# Editing a nanobody against a DUF1844 protein

The target is a DUF1844 domain-containing protein from Acidobacteriota, possibly one domain of it.

Target sequence: MNPAVPEASLTALMHLLAEQALMALGVPHPMMKDAPPANPAVARFYVDLLEVLKAKTEGARGAEESRQLEDLLYGLRMRVMDLKPAAGVPVDPKP

Starting nanobody: EVQLVESGGGLVQPGGSLRLSCVGSGRTSGILAMGWYRQAPGQEPEFLARILLLTVTYYADSVKGRFTISRDLAKSTVYLQMDYLKPEDTAVYYCNAEAFNPEEDAWGQGTQVTVSS

Predicted complex (target, then binder):
Amino acid sequence: MNPAVPEASLTALMHLLAEQALMALGVPHPMMKDAPPANPAVARFYVDLLEVLKAKTEGARGAEESRQLEDLLYGLRMRVMDLKPAAGVPVDPKP
Amino acid sequence: EVQLVESGGGLVQPGGSLRLSCVGSGRTSGILAMGWYRQAPGQEPEFLARILLLTVTYYADSVKGRFTISRDLAKSTVYLQMDYLKPEDTAVYYCNAEAFNPEEDAWGQGTQVTVSS
Repeated sequence: MNPAVPEASLTALMHLLAEQALMALGVPHPMMKDAPPANPAVARFYVDLLEVLKAKTEGARGAEESRQLEDLLYGLRMRVMDLKPAAGVPVDPKP
Repeated sequence: EVQLVESGGGLVQPGGSLRLSCVGSGRTSGILAMGWYRQAPGQEPEFLARILLLTVTYYADSVKGRFTISRDLAKSTVYLQMDYLKPEDTAVYYCNAEAFNPEEDAWGQGTQVTVSS
């Protein structure tokens, strides 16, 4: 079964980049005992790509697109700041 | 706060299909993943499927190949397409949102799916 391909849009692009950052952060599944290890360099790369996108689209985004981009960056920056150096241990899973 | 409302449940014959919808409202841009769980009476809740922001999915073995999760960003909606339904799939199905701030995770109230002759 082939799921529908999402419509191409700035919103989809923002979510794809943020999704890659989340994968690199090792976001735990709530029902899993262990989270995968984080790769901080890759996570920062995708956050940096979102920052580039924000800068290069300044003045060309709708209000909702701008709000979504800011919220994604805020959430990702918080998760990146919580990474522990040298250990690769992700944030604790939630119950 | 994010609020989630499931719909699309009902009665279906074995071998049939249903598509569940979960519409999010409120502060939906703080969500990093959406998922589906189910619970039959007297049983523990069962994880079924999870989608991150757009394309990365994860499925429980019990439904892999039969259930498909997808997301429509424009409608703030996540879907669960359920094919080849069996009586064992009878349960209340819940939508879940995982937020960047885990204290803001949300659950829907559930929608009943009954697979019966």

The site spans two helical stretches of the target, Thr11 to Met23 and Arg67 to Arg79, plus loop residues Pro6 and Val27 to Met31. The nanobody meets it with its three binding loops (CDR1, CDR2 and CDR3) and some framework. Numbering is sequential along each chain, not by an antibody scheme.

All structures and binding outcomes here come from a computer model, not from measurement. Every edit is to the nanobody, and each mutant is built on and compared with the baseline, the best design so far.

## Leu53His

Q: Leu53 in CDR2 nestles among target His15, Ala18, Glu19, Leu22 and Leu72. Can histidine take its place?

A: The mutant ranks far lower, with no reliable binding pose. A polar ring probably suits this largely greasy pocket poorly.

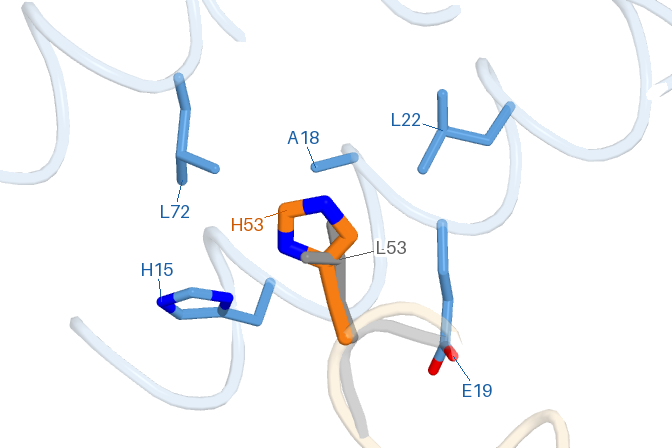
Leu53His beside target His15, Ala18, Glu19, Leu22 and Leu72, with the old side chain gray, the new one orange and target residues blue. Only one of the repeated predictions is pictured each time, with dashes for its possible hydrogen bonds; the text follows the consensus of the predictions, so the two can differ.

## Leu32Val, Thr55Ser

Q: Leu32 in CDR1 grazes target Leu22, Val27 and Arg79, while Thr55 in CDR2 hydrogen-bonds to target Glu19. What if both shrink?

A: The modelled interaction gets much weaker, and placement becomes uncertain. Serine keeps a hydroxyl, but either edit could be responsible.

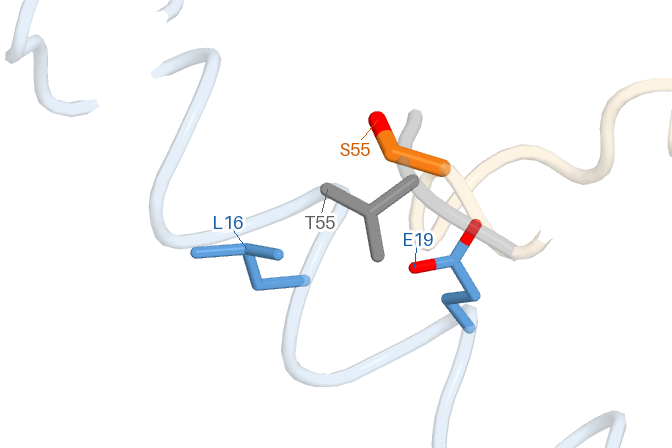
Thr55Ser near target Leu16 and Glu19, overlaid on the baseline pose.

## Leu52Glu, Leu53Lys, Val56Pro, Pro102Leu

Q: In CDR2, Leu52 and Val56 touch target Glu19 and Met23, and Leu53 fills its pocket. Pro102 in CDR3 has no steady contact. How does replacing all four go?

A: It ranks far lower, without a dependable pose. Charges may be costly in greasy spots, and proline lacks the backbone NH that could bond to target Glu19.

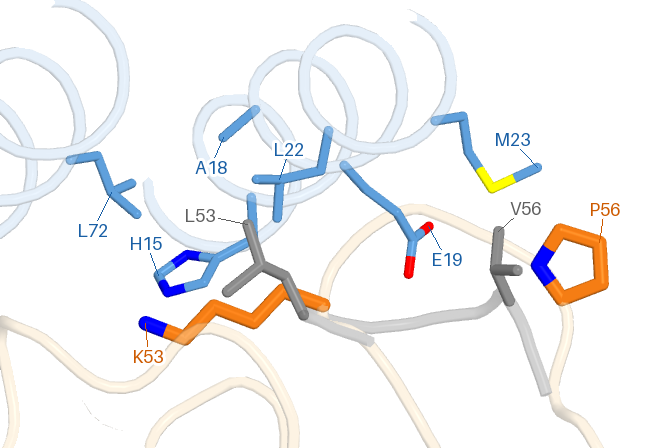
Leu53Lys and Val56Pro near target Glu19, Leu22 and Met23, overlaid on the baseline pose.

## Thr55Ser, Val56Trp, Glu98Asp, Phe100Trp

Q: Thr55 and Val56 bond to target Glu19. In CDR3, Glu98 has no steady partner, and Phe100 rests on target Leu22, Leu72, Gly75 and Leu76. What do these four swaps do?

A: The modelled interaction weakens sharply, and no clear pose emerges. Two tryptophans may be too bulky, though neither is tested alone.

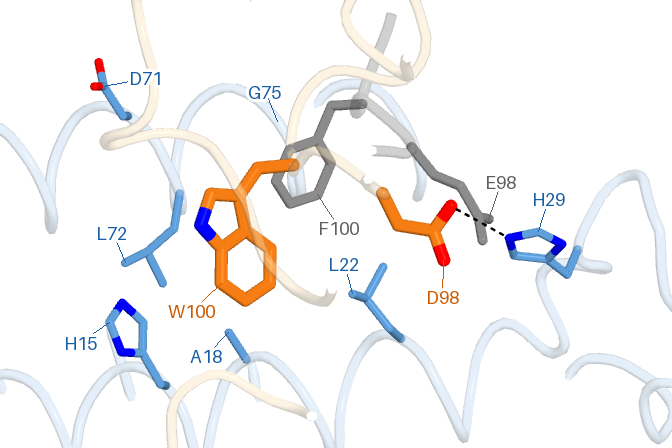
Phe100Trp and Glu98Asp, with target residues including Leu22, Leu72 and Gly75.

## Leu32Tyr, Leu54Phe

Q: Leu32 only brushes the target, and Leu54 in CDR2 lies against target Pro6, Ala12 and Leu16. What happens with rings at both?

A: This mutant ranks higher and becomes the baseline. Tyr32 settles on target Leu22, and Phe54 adds packing against target His15 and Glu19, although Thr55 loses its side-chain bond to Glu19. The rings plausibly cover more surface, but their contributions cannot be separated.

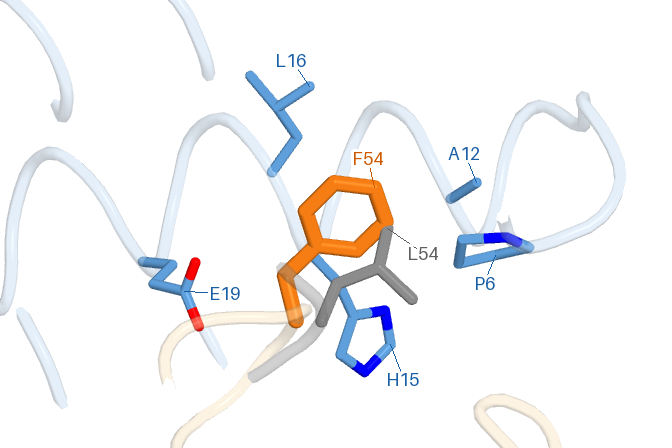
Leu54Phe among target Pro6, Ala12, His15, Leu16 and Glu19.

## Ser29Arg, Arg50Leu, Leu53Ser, Phe100Leu

Q: Ser29 in CDR1 touches target Asp71, Arg50 in CDR2 bonds to target Pro28's backbone, Leu53 occupies its pocket, and Phe100 covers target Gly75 and Leu76. How does changing them together fare?

A: The modelled interaction gets much weaker, and the pose shifts. Ser53 hydrogen-bonds to target His15 but no longer reaches Ala18, Leu22 or Leu72, and Leu50 loses the Pro28 bond. Arg29's added contact with target Tyr74 apparently cannot compensate.

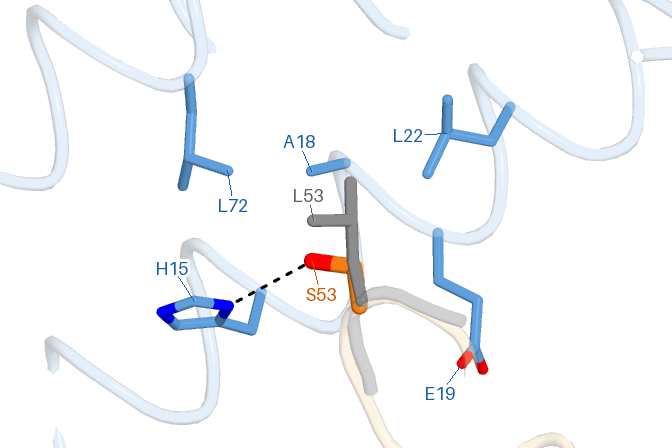
Leu53Ser with target His15, Ala18, Glu19, Leu22 and Leu72.

## Ser29Trp, Leu52Glu, Phe100Leu, Pro102Arg

Q: Ser29 meets target Asp71, Leu52 meets target Glu19 and Leu22, Phe100 meets target Gly75 and Leu76, and Pro102 has no regular partner. What follows from these replacements?

A: The mutant ranks far lower and cannot be placed with confidence. Repulsion between Glu52 and target Glu19 is one possible cause.

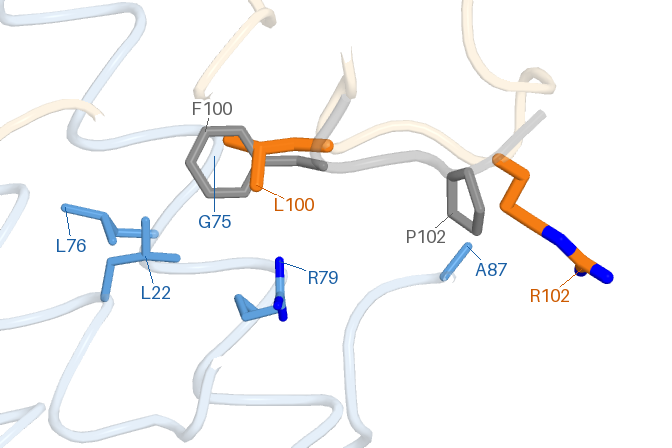
Phe100Leu and Pro102Arg near target Gly75, Leu76 and Arg79, overlaid on the baseline pose.

## Leu52Ile, Leu53Gly

Q: Both leucines press on target Glu19 and Leu22. What if one becomes its isomer and the other loses its side chain?

A: A much weaker modelled interaction results, with no settled pose. Glycine presumably leaves the pocket empty, though isoleucine may also contribute.

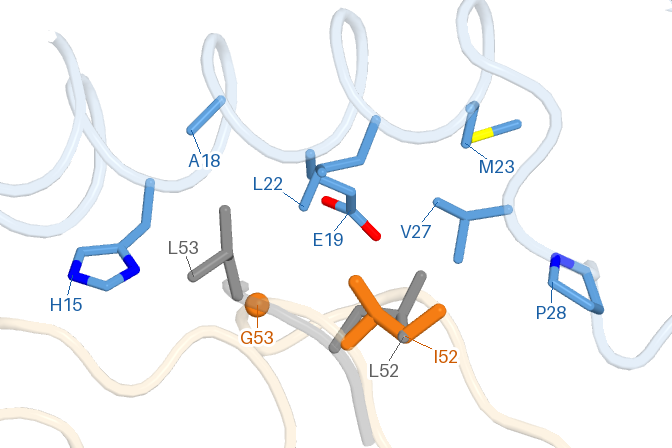
Leu53Gly and Leu52Ile, with target residues including His15, Glu19 and Leu22.

## Val56Thr

Q: Val56 packs against target Glu19 and Met23, and its backbone bonds to Glu19. Does a similarly shaped polar residue change things?

A: The ranking is about the same, and the baseline keeps valine. Thr56 gains a side-chain hydrogen bond to target Glu19 but loses the packing, perhaps an even trade.

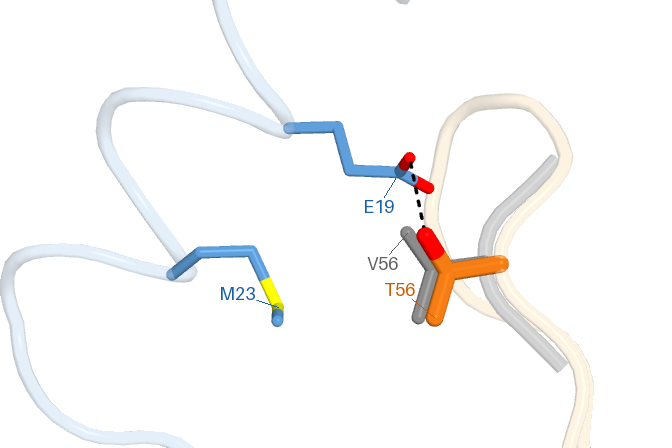
Val56Thr beside target Glu19 and Met23.

## Leu52Val, Phe54Tyr

Q: Leu52 leans on target Glu19 and Leu22, and Phe54 spans target Pro6, Ala12, His15, Leu16 and Glu19. What about shortening one and adding a hydroxyl to the other?

A: This pair ranks far lower. Val52 hardly reaches its partners, Tyr54 stops packing against target Glu19, and neighboring Leu53 loses its Glu19 bond and its contact with target Leu72. The loop seems to sit less snugly.

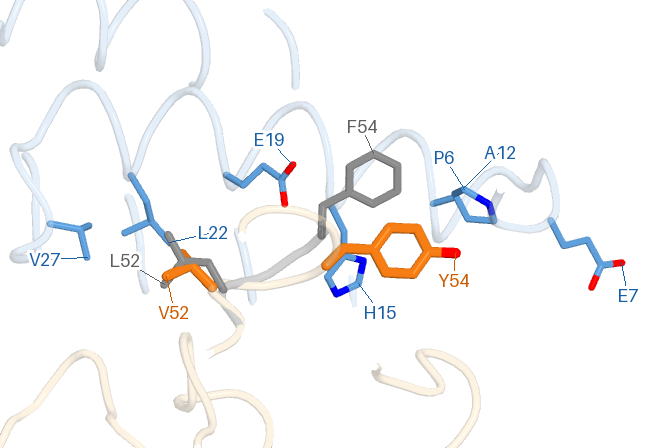
Phe54Tyr and Leu52Val, with target residues including Pro6, His15, Glu19 and Leu22.

## Phe100Leu

Q: Phe100 lies over target Gly75 and Leu76. What does leucine alone do here?

A: The modelled interaction gets weaker. Leu100 keeps target Gly75 but trades Leu76 for Met78 and Arg79. Glycine leaves a flat patch on a helix, which a ring may cover better.

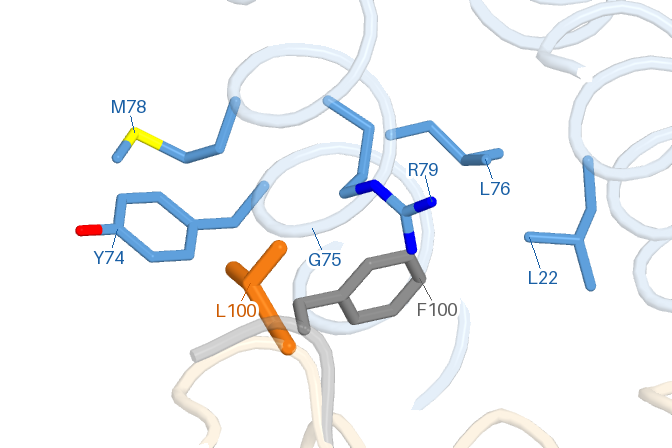
Phe100Leu near target Gly75, Leu76, Met78 and Arg79.

## Phe54Leu, Thr55Ser, Val56Ala, Tyr58Ser

Q: Phe54, Thr55 and Val56 all make backbone bonds to target Glu19, and Tyr58, also in CDR2, touches target His29. What if all four get smaller?

A: The mutant ranks lower, in a shifted pose. Leu54 retains its contacts, but Ser55 and Ala56 let go of target Glu19, and Ala56 and Ser58 now meet target Pro30. The lost backbone bonds may explain the drop.

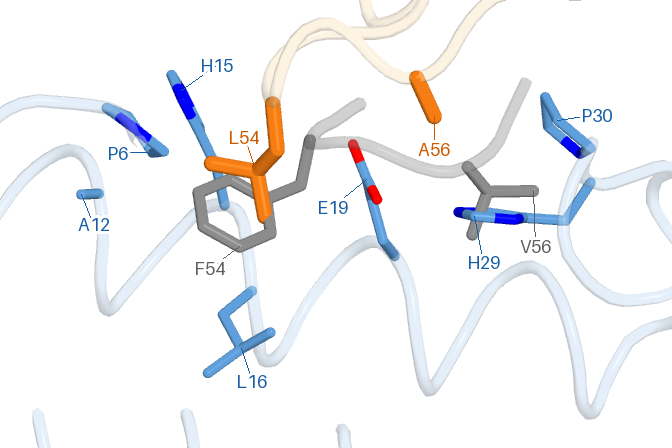
Phe54Leu and Val56Ala, with target residues including Leu16, Glu19 and Pro30.

## Gly30Arg

Q: Gly30 in CDR1 has no steady target contact. What does a long, positive side chain do?

A: The modelled interaction gets stronger, making this the baseline. Arg30 lies against target Asp71, and the nanobody's Arg27 gains a salt bridge to that aspartate, despite nearing the like-charged target Arg67. Positive charge around Asp71 is the likely benefit.

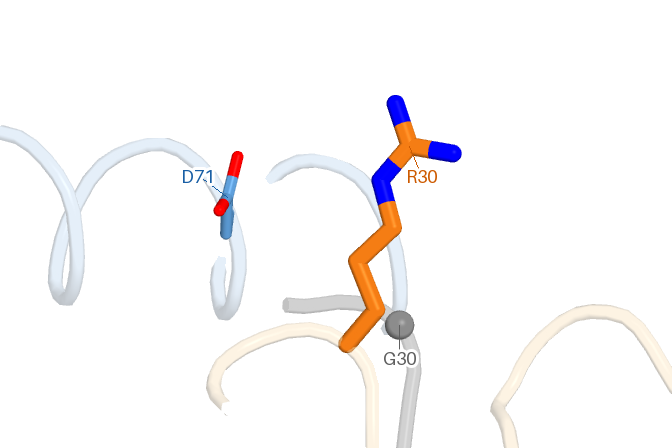
Gly30Arg beside target Asp71.

## Leu53Val

Q: Leu53 still reaches target His15, Ala18, Glu19, Leu22 and Leu72. How does a shorter hydrophobic residue compare?

A: It ranks lower. Val53 loses target Leu72 and the backbone bond to Glu19, suggesting that reach matters as well as greasiness.

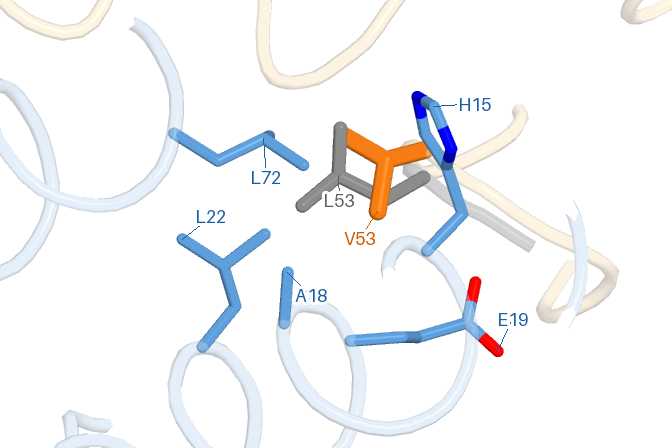
Leu53Val with target His15, Ala18, Glu19, Leu22 and Leu72.

## Tyr32Gly, Arg50Glu, Leu53Phe, Thr55Leu

Q: Tyr32 touches target Leu22, Arg50 holds target Pro28 and Pro30, and Leu53 and Thr55 bond to target Glu19. Where does changing all four lead?

A: The modelled interaction becomes far weaker, with no trustworthy pose. Crowding by Phe53 or the loss of Arg50's hydrogen bond might contribute, but the causes are entangled.

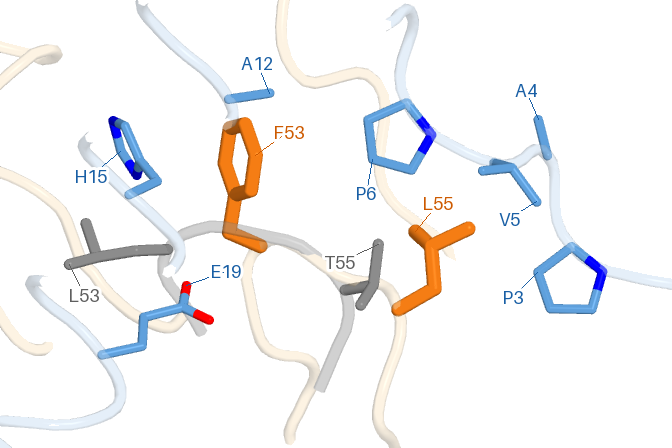
Leu53Phe and Thr55Leu, with target residues including Pro6, His15 and Glu19.

## Tyr32Val, Arg50Tyr, Phe54Leu, Phe100Tyr

Q: Tyr32 rests on target Leu22, Arg50 bonds to target Pro28, Phe54 packs on target Glu19 and its neighbors, and Phe100 now touches target Leu72, Gly75, Leu76 and Arg79. What does moving the rings around do?

A: The mutant ranks far lower. Val32 keeps target Leu22, but Tyr50 loses the Pro28 bond, Leu54 its Glu19 packing, and Tyr100 both Leu72 and Arg79. Several small losses probably add up.

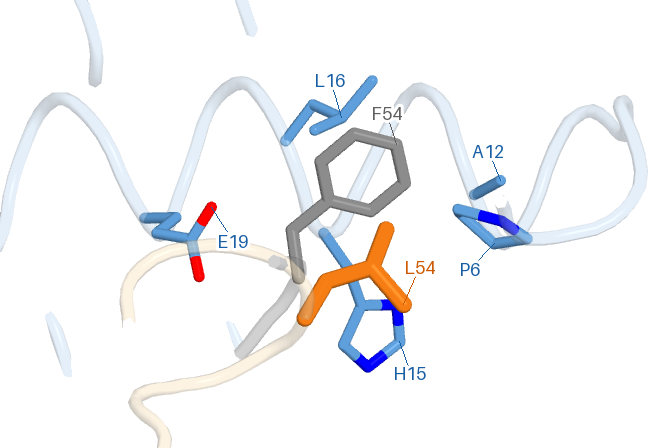
Phe54Leu among target Pro6, Ala12, His15, Leu16 and Glu19.

## Ile31Ala, Ala99Met, Asn101Lys, Glu103Asp

Q: Neither Ile31 in CDR1 nor Ala99, Asn101 and Glu103 in CDR3 steadily touch the target. Does editing them matter?

A: The modelled interaction gets stronger, and all four edits join the baseline. Only Lys101 reaches the target, skimming Met78, while Ser29 trades target Asp71 for Leu72. These contacts do not explain the gain.

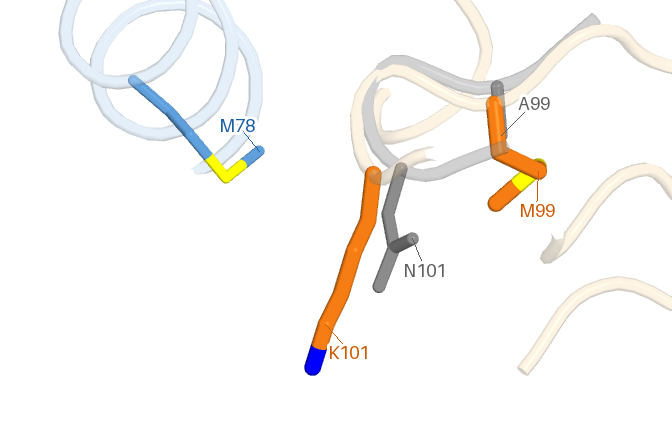
Asn101Lys and Ala99Met, with target Met78.

## The final design

The best design carries Gly30Arg, Ile31Ala, Leu32Tyr, Leu54Phe, Ala99Met, Asn101Lys and Glu103Asp. It ranks far higher than the start, with a confidently predicted interface.

Final sequence: EVQLVESGGGLVQPGGSLRLSCVGSGRTSRAYAMGWYRQAPGQEPEFLARILLFTVTYYADSVKGRFTISRDLAKSTVYLQMDYLKPEDTAVYYCNAEMFKPDEDAWGQGTQVTVSS

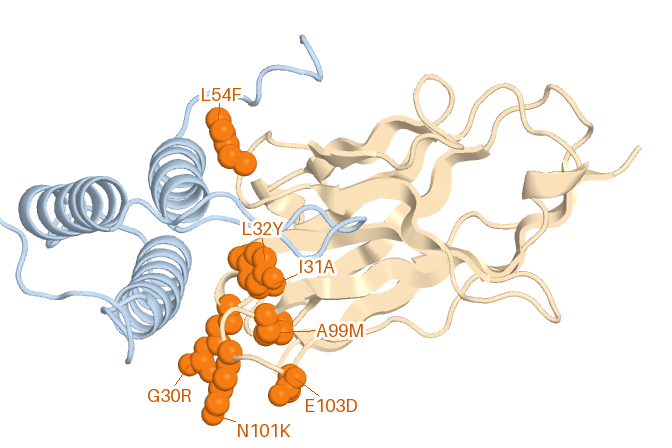
The final complex, with the target pale blue, the nanobody pale orange and side chains that differ from the start as orange spheres.

## What this target wants

The predictions favor a hydrophobic CDR2 whose backbone, at positions 53 to 56, hydrogen-bonds to target Glu19. Leucine at 53 reaches from target His15 to Leu72, with Leu52 alongside. Position 56 accepts valine or threonine. Phe54 and Tyr32 help as a pair.

Around that core, the model favors phenylalanine at 100 over target Gly75 and Leu76, and arginine at 30, which joins Arg27 in salt bridges to target Asp71. The nanobody's Arg50, Phe47 and Tyr58 cover the target loop from Pro28 to Met31.

The predictions most clearly argue against histidine or valine at 53 and leucine at 100. Charges at 52 or 53, serine at 55 and replacements for Arg50 also look unfavorable, though they appear only alongside other edits.